User: The target is rat diazepam-binding inhibitor-like 5: MSQVEFEMACASLKQLKGPLSDQEKLLVYSFYKQATQGDCNIPVPPATDVKAKAKWEAWMVNKGMSKMDAMRIYIAKVEELKKNETC

The starting nanobody is: QVQLQESGGGLVQPGGSLRLSCAASGFLVELFRYSWVRQAPGEGREWVSDIYWFLGTTFYADSVKGRFTIARDNVKNTLYLLMDSLKSDDTAVYYCARAAPAVGRGLSDYYHWGQGTQVTVSS

In silico complex, binder last:
Amino acid sequence: MSQVEFEMACASLKQLKGPLSDQEKLLVYSFYKQATQGDCNIPVPPATDVKAKAKWEAWMVNKGMSKMDAMRIYIAKVEELKKNETC
Amino acid sequence: QVQLQESGGGLVQPGGSLRLSCAASGFLVELFRYSWVRQAPGEGREWVSDIYWFLGTTFYADSVKGRFTIARDNVKNTLYLLMDSLKSDDTAVYYCARAAPAVGRGLSDYYHWGQGTQVTVSS
């Protein structure tokens, strides 16, 4: 049930018309990684790779969050982004 | 670099009201759980209230339930503590702080702390 809703949210996100801000992208990425792979388990990237470092840090913030909770939050965030586009 | 900055403290009489603000900036404001934590003179830090920023779920210490309200403004990235029916026991430096959502309320669990704002409740 949650997995199906999660997959539907992933599909809905791809259908959004306007571009997401960098912060919106990182936020969605953080919950997606926690939902699909659990706690961040890769070493910190070099500080010179600014994009990789930001993605790693976003994922690391969610340590300890269950995959199920991460899925629920991801779904809720995608629904928020969808509503923002209709206004 | 300052990521959390409190304001709104001051001197107020017992029974009065005060609103504290905490401007949040930096990395992905919405990811964190935010807390107000206070420190009375000569005492350790005492947890007051939590909000889970994205979901809006709130929690309160028993000593402040019904008198204090935690809130946030998504547009301004600002955390608030609305304090009503203030008592002399509420006199403290009030800090905002943030942590990962799944960790506890120990002092080492917080990633970032503000500088604090003084609240004095005195006649």
């Amino acid at each position: 049930m949650s997995q199906v809703e999660f997959e539907m949210a992933c599909a809905s996100l791809k259908q959004l018309k306007g571009p997401l801000s960098d912060q919106e992208k990182l936020l969605v990425y953080s919950f997606y990684k926690q939902a699909t792979q659990g706690d961040c388990n890769i070493p910190v990237p070099p500080a010179t790779d600014v994009k990789a470092k930001a993605k790693w840090e976003a994922w690391m913030v969610n340590k300890g969050m269950s995959k199920m909770d991460a899925m629920r939050i991801y779904i809720a965030k995608v629904e928020e982004l969808k509503k923002n586009e209709t206004c | 670099q300052v990521q959390l900055q409190e304001s709104g403290g001051g001197l107020v009489q017992p029974g009065g009201s005060l609103r504290l603000s905490c401007a949040a900036s930096g990395f992905l404001v919405e990811l964190f759980r935010y807390s107000w934590v206070r420190q009375a003179p000569g005492e350790g830090r005492e947890w007051v209230s939590d909000i889970y920023w994205f979901l809006g779920t709130t929690f309160y210490a028993d000593s402040v339930k019904g008198r204090f309200t935690i809130a946030r403004d998504n547009v301004k990235n600002t955390l608030y503590l609305l304090m009503d029916s203030l008592k002399s026991d509420d006199t403290a430096v009030y800090y905002c702080a943030r942590a990962a959502p799944a960790v506890g309320r120990g002092l080492s669990d917080y990633y970032h702390w503000g500088q604090g704002t003084q609240v004095t409740v005195s006649s």

Where is the site?

Expert: It spans the target's helical residues Q23, L26, L27, S30, F31, A58, M60, V61, N62, R72, I73, A76, K77 and E80, plus loop residues K63, G64 and M65. All structures and outcomes here are computed predictions, with no assay behind them. Numbering is sequential along each chain, not by an antibody scheme.

User: What do the binder substitutions L28->T in CDR1, F54->I in CDR2 and P101->I in CDR3 do?

Expert: The start has no reliable pose, so its contacts are unknown. This round is expected to reduce affinity. The variant cannot be placed either, leaving the cause unclear. The start remains the parent sequence, the best so far.

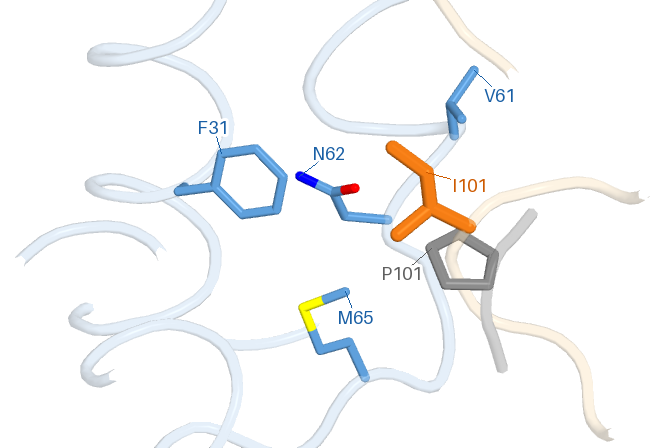
P101->I is shown near target F31, V61, N62 and M65, with the old side chain gray, the new one orange and target residues blue. Only one of the repeated predictions is pictured each time, with dashes for its possible hydrogen bonds; the text follows the consensus of the predictions, so the two can differ.

User: What about F32->Y in CDR1 with P101->M?

Expert: Again there are no known contacts to start from. Predicted affinity is about the same, the pose stays uncertain, and neither substitution is kept.

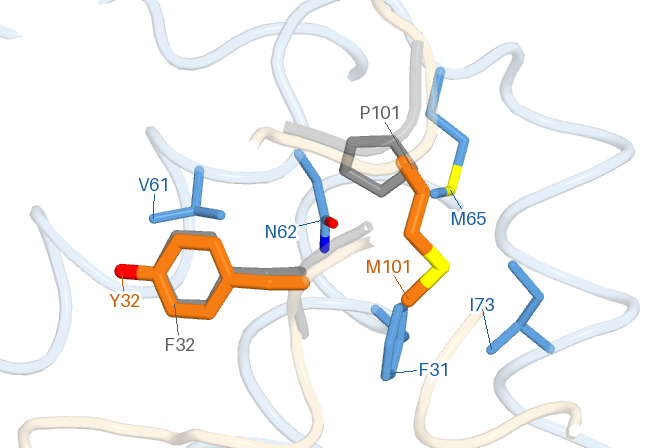
P101->M and F32->Y appear with target F31, V61, M65 and I73.

User: And Y52->R in CDR2 with A100->R in CDR3?

Expert: Neither old residue has a known partner. The pair is expected to enhance affinity greatly and enters the parent sequence. Binder R100 lies against target V61 and hydrogen-bonds to the backbone of target K63, while R52 makes no consistent contact. Arginine's reach and hydrogen-bond donors plausibly suit this loop, though the round does not separate the two substitutions.

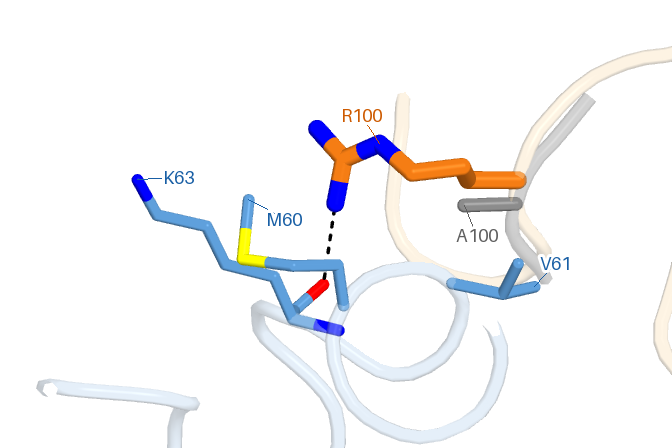
A100->R is shown beside target M60, V61 and K63.

User: How do L28->D, L31->I and P101->V fare?

Expert: Binder L28 touches target Q23 and L26; L31, in CDR1, meets target L27, F31, A58 and V61; P101 rests on target V61 and M65. The combination is expected to hurt badly and is dropped. No dependable pose remains. A charge at a nonpolar contact could be responsible, as could altered shapes at 31 and 101.

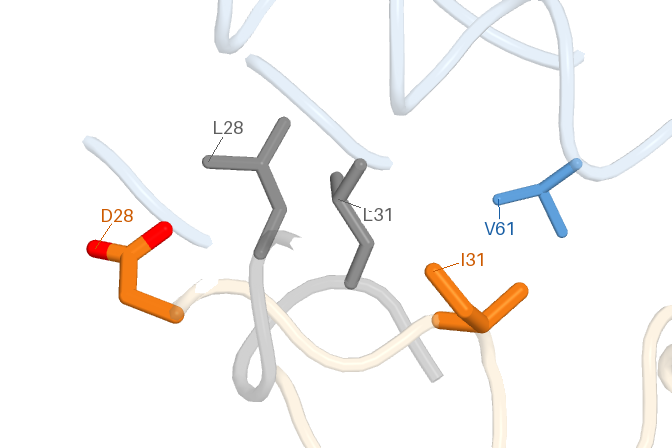
L31->I and L28->D appear with target V61, the old binder overlaid on the new pose.

User: What happens with L28->I, F32->Y and F54->I?

Expert: Binder L28 meets target Q23 and L26, F32 meets target V61, and F54 meets target I73, A76 and K77. Together they are expected to enhance affinity, and all three are carried forward. I28 and Y32 keep the same partners, while I54 contacts target L27, F31, I73 and K77. Binder F27 loses target E57 and A58. Compact isoleucine may fit better between the helices, but its contribution is not isolated.

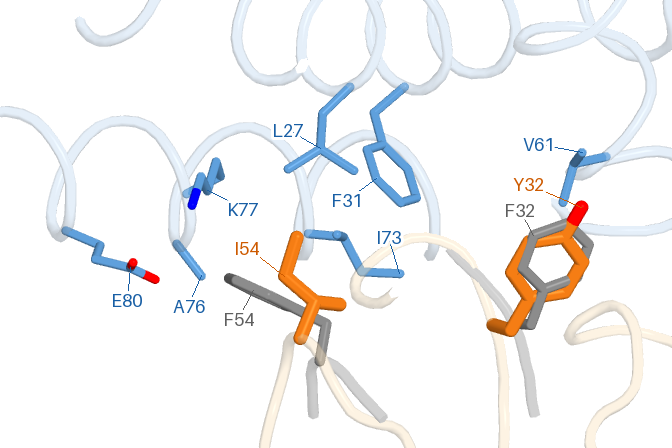
F54->I and F32->Y are shown among target L27, F31, V61, I73 and K77.

User: What about I54->M with P101->D?

Expert: Binder I54 sits against target L27, F31, I73 and K77, and P101 against target V61 and M65. This is expected to reduce affinity sharply, so the parent sequence stands. M54 loses target L27, and D101 only grazes target V61 and K63. Binder R100 loses its packing and hydrogen bond, and A102 leaves target G64. Binder I28 gains target L27, and R52 gains target F31 and a hydrogen bond to N62, apparently too little to offset a loosened CDR3.

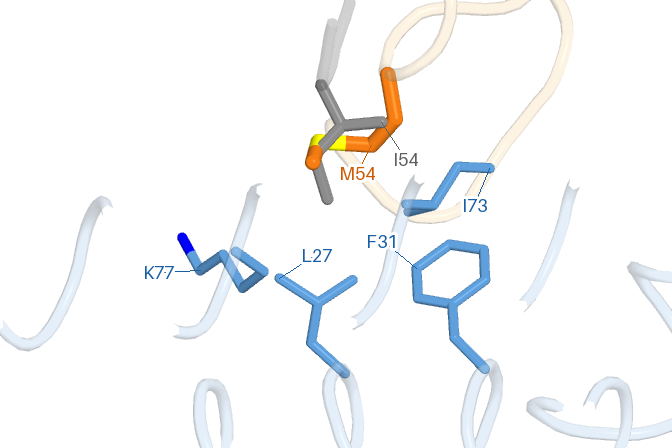
I54->M is shown with target L27, F31, I73 and K77.

User: And Y34->L alone, in CDR1?

Expert: Y34 has no consistent target contact. The substitution is expected to help slightly and joins the parent sequence. L34 has no steady partner either, and binder L31 loses target V61, so the contacts do not explain the gain.

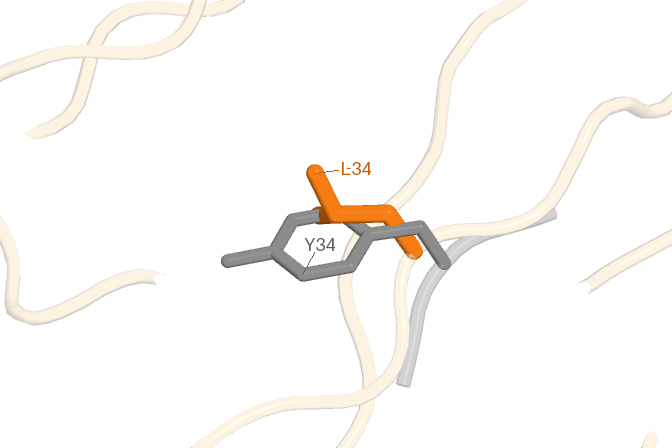
Y34->L is shown with no target residue close enough to draw.

User: What do I28->N, Y32->M and P101->Y do?

Expert: Binder I28 touches target Q23 and L26, Y32 touches target V61, and P101 touches target V61 and M65. A large loss of affinity is expected, and none is kept. The binder can no longer be placed reliably. Asparagine may be too polar, or replacing both rings beside target V61 may spoil the fit.

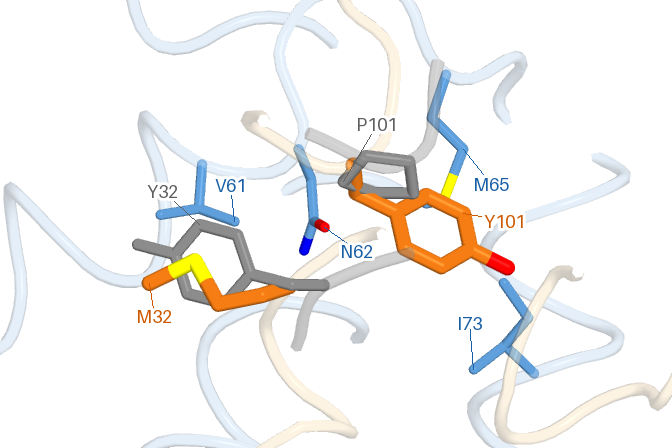
P101->Y and Y32->M appear near target V61, N62, M65 and I73.

User: How about I54->A, L55->I and A102->N?

Expert: In the current parent sequence, I54 contacts target L27, F31, I73, A76 and K77. Its neighbor L55 touches target I73, and A102 lies on target G64 and M65. The round is expected to hurt greatly and is set aside. A54 merely brushes target F31 and I73, I55 keeps target I73, and N102 retains only target G64. Binder R100 loses its backbone hydrogen bonds, and P101 loses target M65. Alanine probably underfills the patch, while asparagine may displace CDR3.

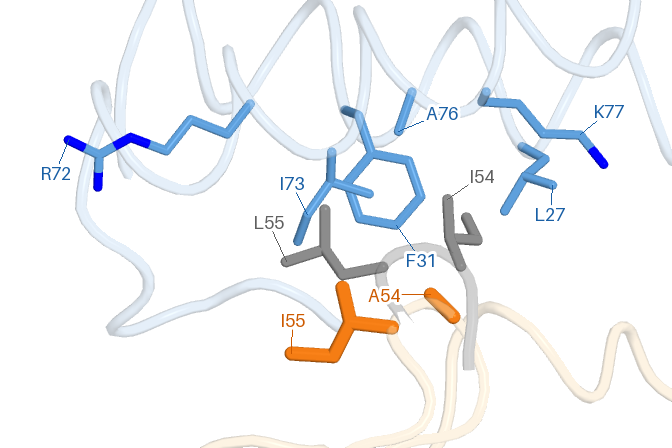
I54->A and L55->I are shown with target L27, F31, I73, A76 and K77.

User: What of I54->M, R100->Y and P101->Y?

Expert: Binder I54 fills that same helical patch. R100 rests on target V61 and hydrogen-bonds to the backbone of V61 and K63, and P101 meets target V61 and M65. These substitutions are expected to reduce affinity severely and are discarded. With no trustworthy pose, one possible reading is that two bulky tyrosines cannot reproduce CDR3's fit against the loop.

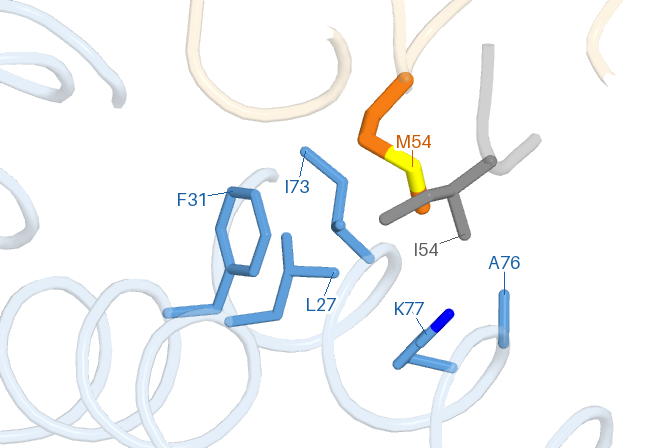
I54->M appears among target L27, F31, I73, A76 and K77.

User: And R100->L by itself?

Expert: R100 supplies those hydrogen bonds to target V61 and K63. This single substitution is expected to hurt greatly, so arginine stays. The pose becomes uncertain. Leucine can pack, but its side chain cannot donate hydrogen bonds, which suggests that nonpolar contact alone is insufficient here.

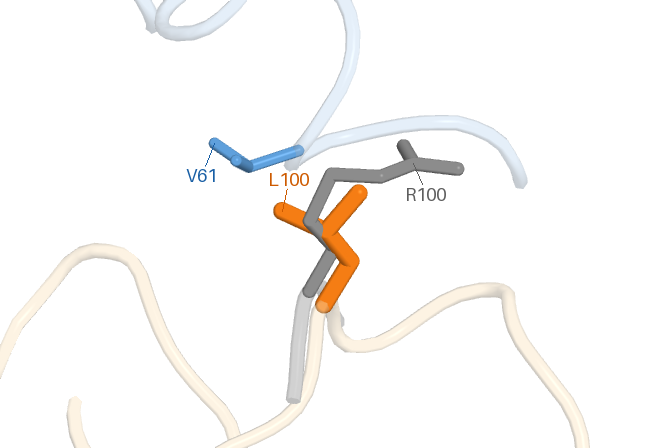
R100->L is shown with target V61, the old binder overlaid on the new pose.

User: What about I28->H with Y32->F?

Expert: Binder I28 lies against target Q23 and L26, and Y32 against target V61. Expected affinity falls steeply, leaving the parent sequence unchanged. No reliable pose emerges. Since an earlier parent sequence docks with F32, the more polar histidine ring is the likelier cause, though it is not tested alone.

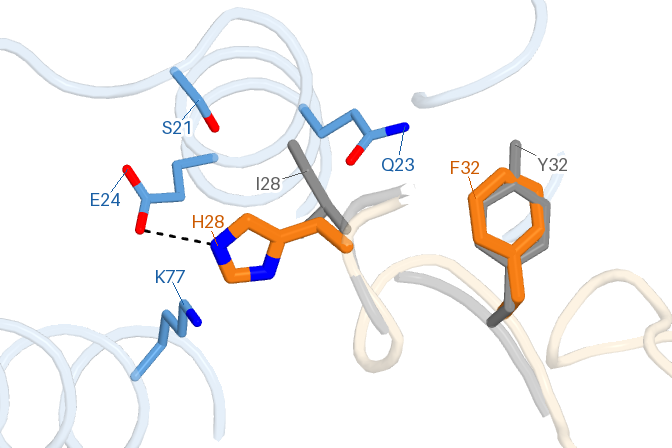
I28->H and Y32->F appear with target S21, Q23, E24 and K77, the old binder overlaid on the new pose.

User: How do I28->S, R52->Y and I54->Y fare?

Expert: Binder I28 meets target Q23 and L26, R52 only skims target I73, and I54 occupies the patch around target F31 and I73. The set is expected to hurt substantially and is not kept. Its placement is unresolved. Serine may offer too little packing and tyrosine at 54 too much polar bulk, while the role of position 52 stays unclear.

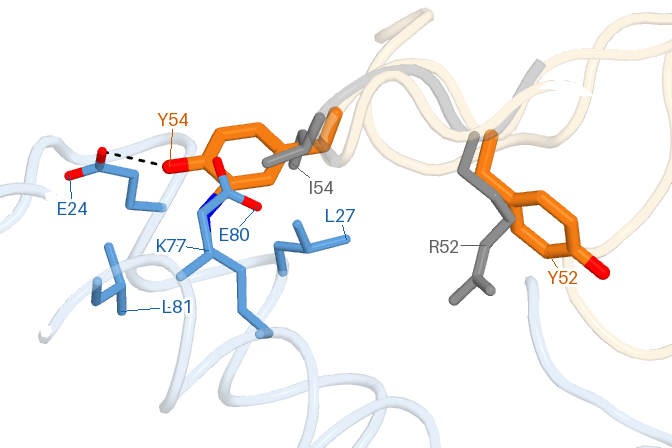
I54->Y and R52->Y appear with target E24, L27, K77, E80 and L81, the old binder overlaid on the new pose.

User: And Y32->M with L55->D?

Expert: Binder Y32 covers target V61, and L55 touches target I73. The pair is expected to reduce affinity markedly, so both are dropped. There is no credible pose. Aspartate beside a nonpolar side chain could be costly to strip of water, and losing the aromatic ring may also matter.

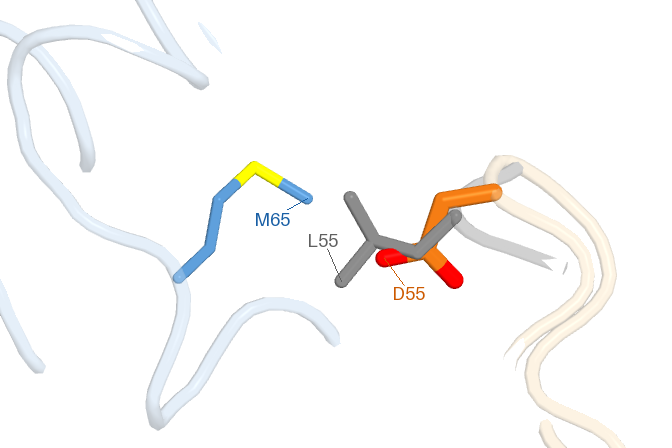
L55->D is shown with target M65, the old binder overlaid on the new pose.

User: What do I28->L and I54->V do?

Expert: Binder I28 touches target Q23 and L26, and I54 touches target L27, F31, I73, A76 and K77. Affinity is expected to stay roughly level, and the parent sequence is retained. L28 adds target L27, V54 loses target L27 and A76, and binder R100 gains packing against target K63. These modest gains and losses may cancel.

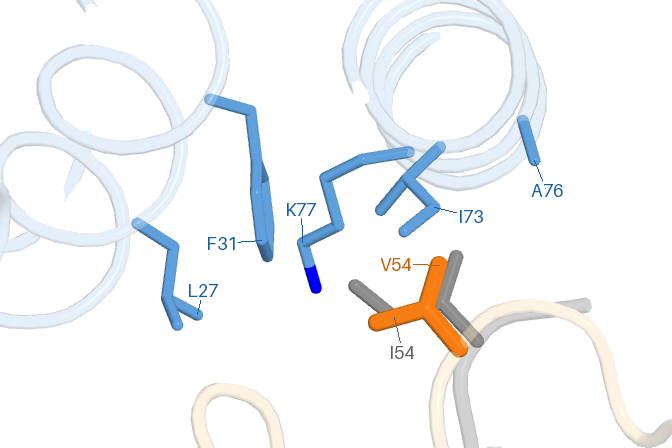
I54->V is shown beside target L27, F31, I73, A76 and K77.

User: What about E30->T in CDR1 with I54->L?

Expert: Binder E30 lies on target L27 and forms a salt bridge with target K77, although it is near the like-charged target E80. I54 fills the adjoining patch. This round is expected to hurt heavily and is not adopted. The variant has no dependable pose. The lost salt bridge, leucine's different branching, or both could account for that.

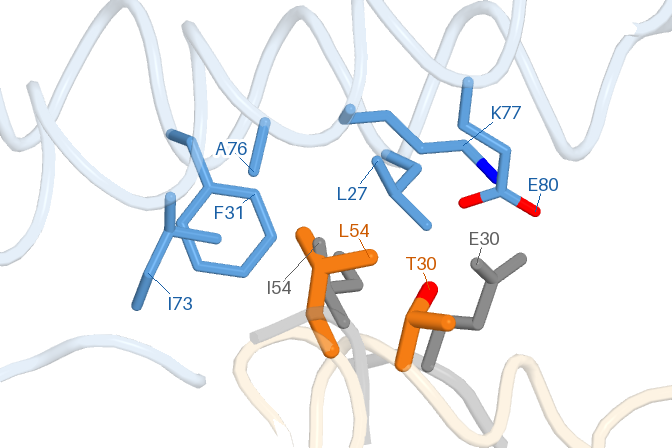
I54->L and E30->T appear with target L27, F31, I73, K77 and E80.

User: Which design ranks best overall?

Expert: It carries L28->I, F32->Y, Y34->L, Y52->R, F54->I and A100->R. Its interface is modelled confidently, and its predicted affinity is far better than the start's. Its sequence is: QVQLQESGGGLVQPGGSLRLSCAASGFIVELYRLSWVRQAPGEGREWVSDIRWILGTTFYADSVKGRFTIARDNVKNTLYLLMDSLKSDDTAVYYCARARPAVGRGLSDYYHWGQGTQVTVSS

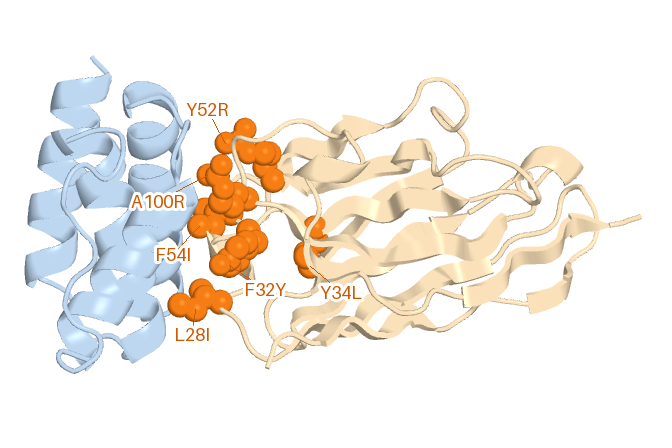
The whole complex shows the target in pale blue and the binder in pale orange, with side chains that differ from the start as orange spheres.

User: What does this target want from a binder?

Expert: The predictions favor closely fitted nonpolar packing with a few polar anchors. In CDR3, they favor R100 bonding to the backbone of target V61 and K63, the preference best supported by a lone substitution. Compact P101 and A102 lie alongside, against target M65.

In CDR2, they favor isoleucine at 54 between target L27, F31 and I73, with valine tolerated alongside binder L28, and nonpolar L55 on target I73. In CDR1, they favor isoleucine or leucine at 28 against target Q23 and L26, E30 facing target K77, L31 against target F31, and an aromatic ring at 32 over target V61.

The clearest thing to avoid is trading R100 for leucine. Polar residues at 28, aspartate at 55, alanine, methionine or tyrosine at 54, and aspartate or tyrosine at 101 also accompany weaker predicted binding, though each is seen only alongside other substitutions.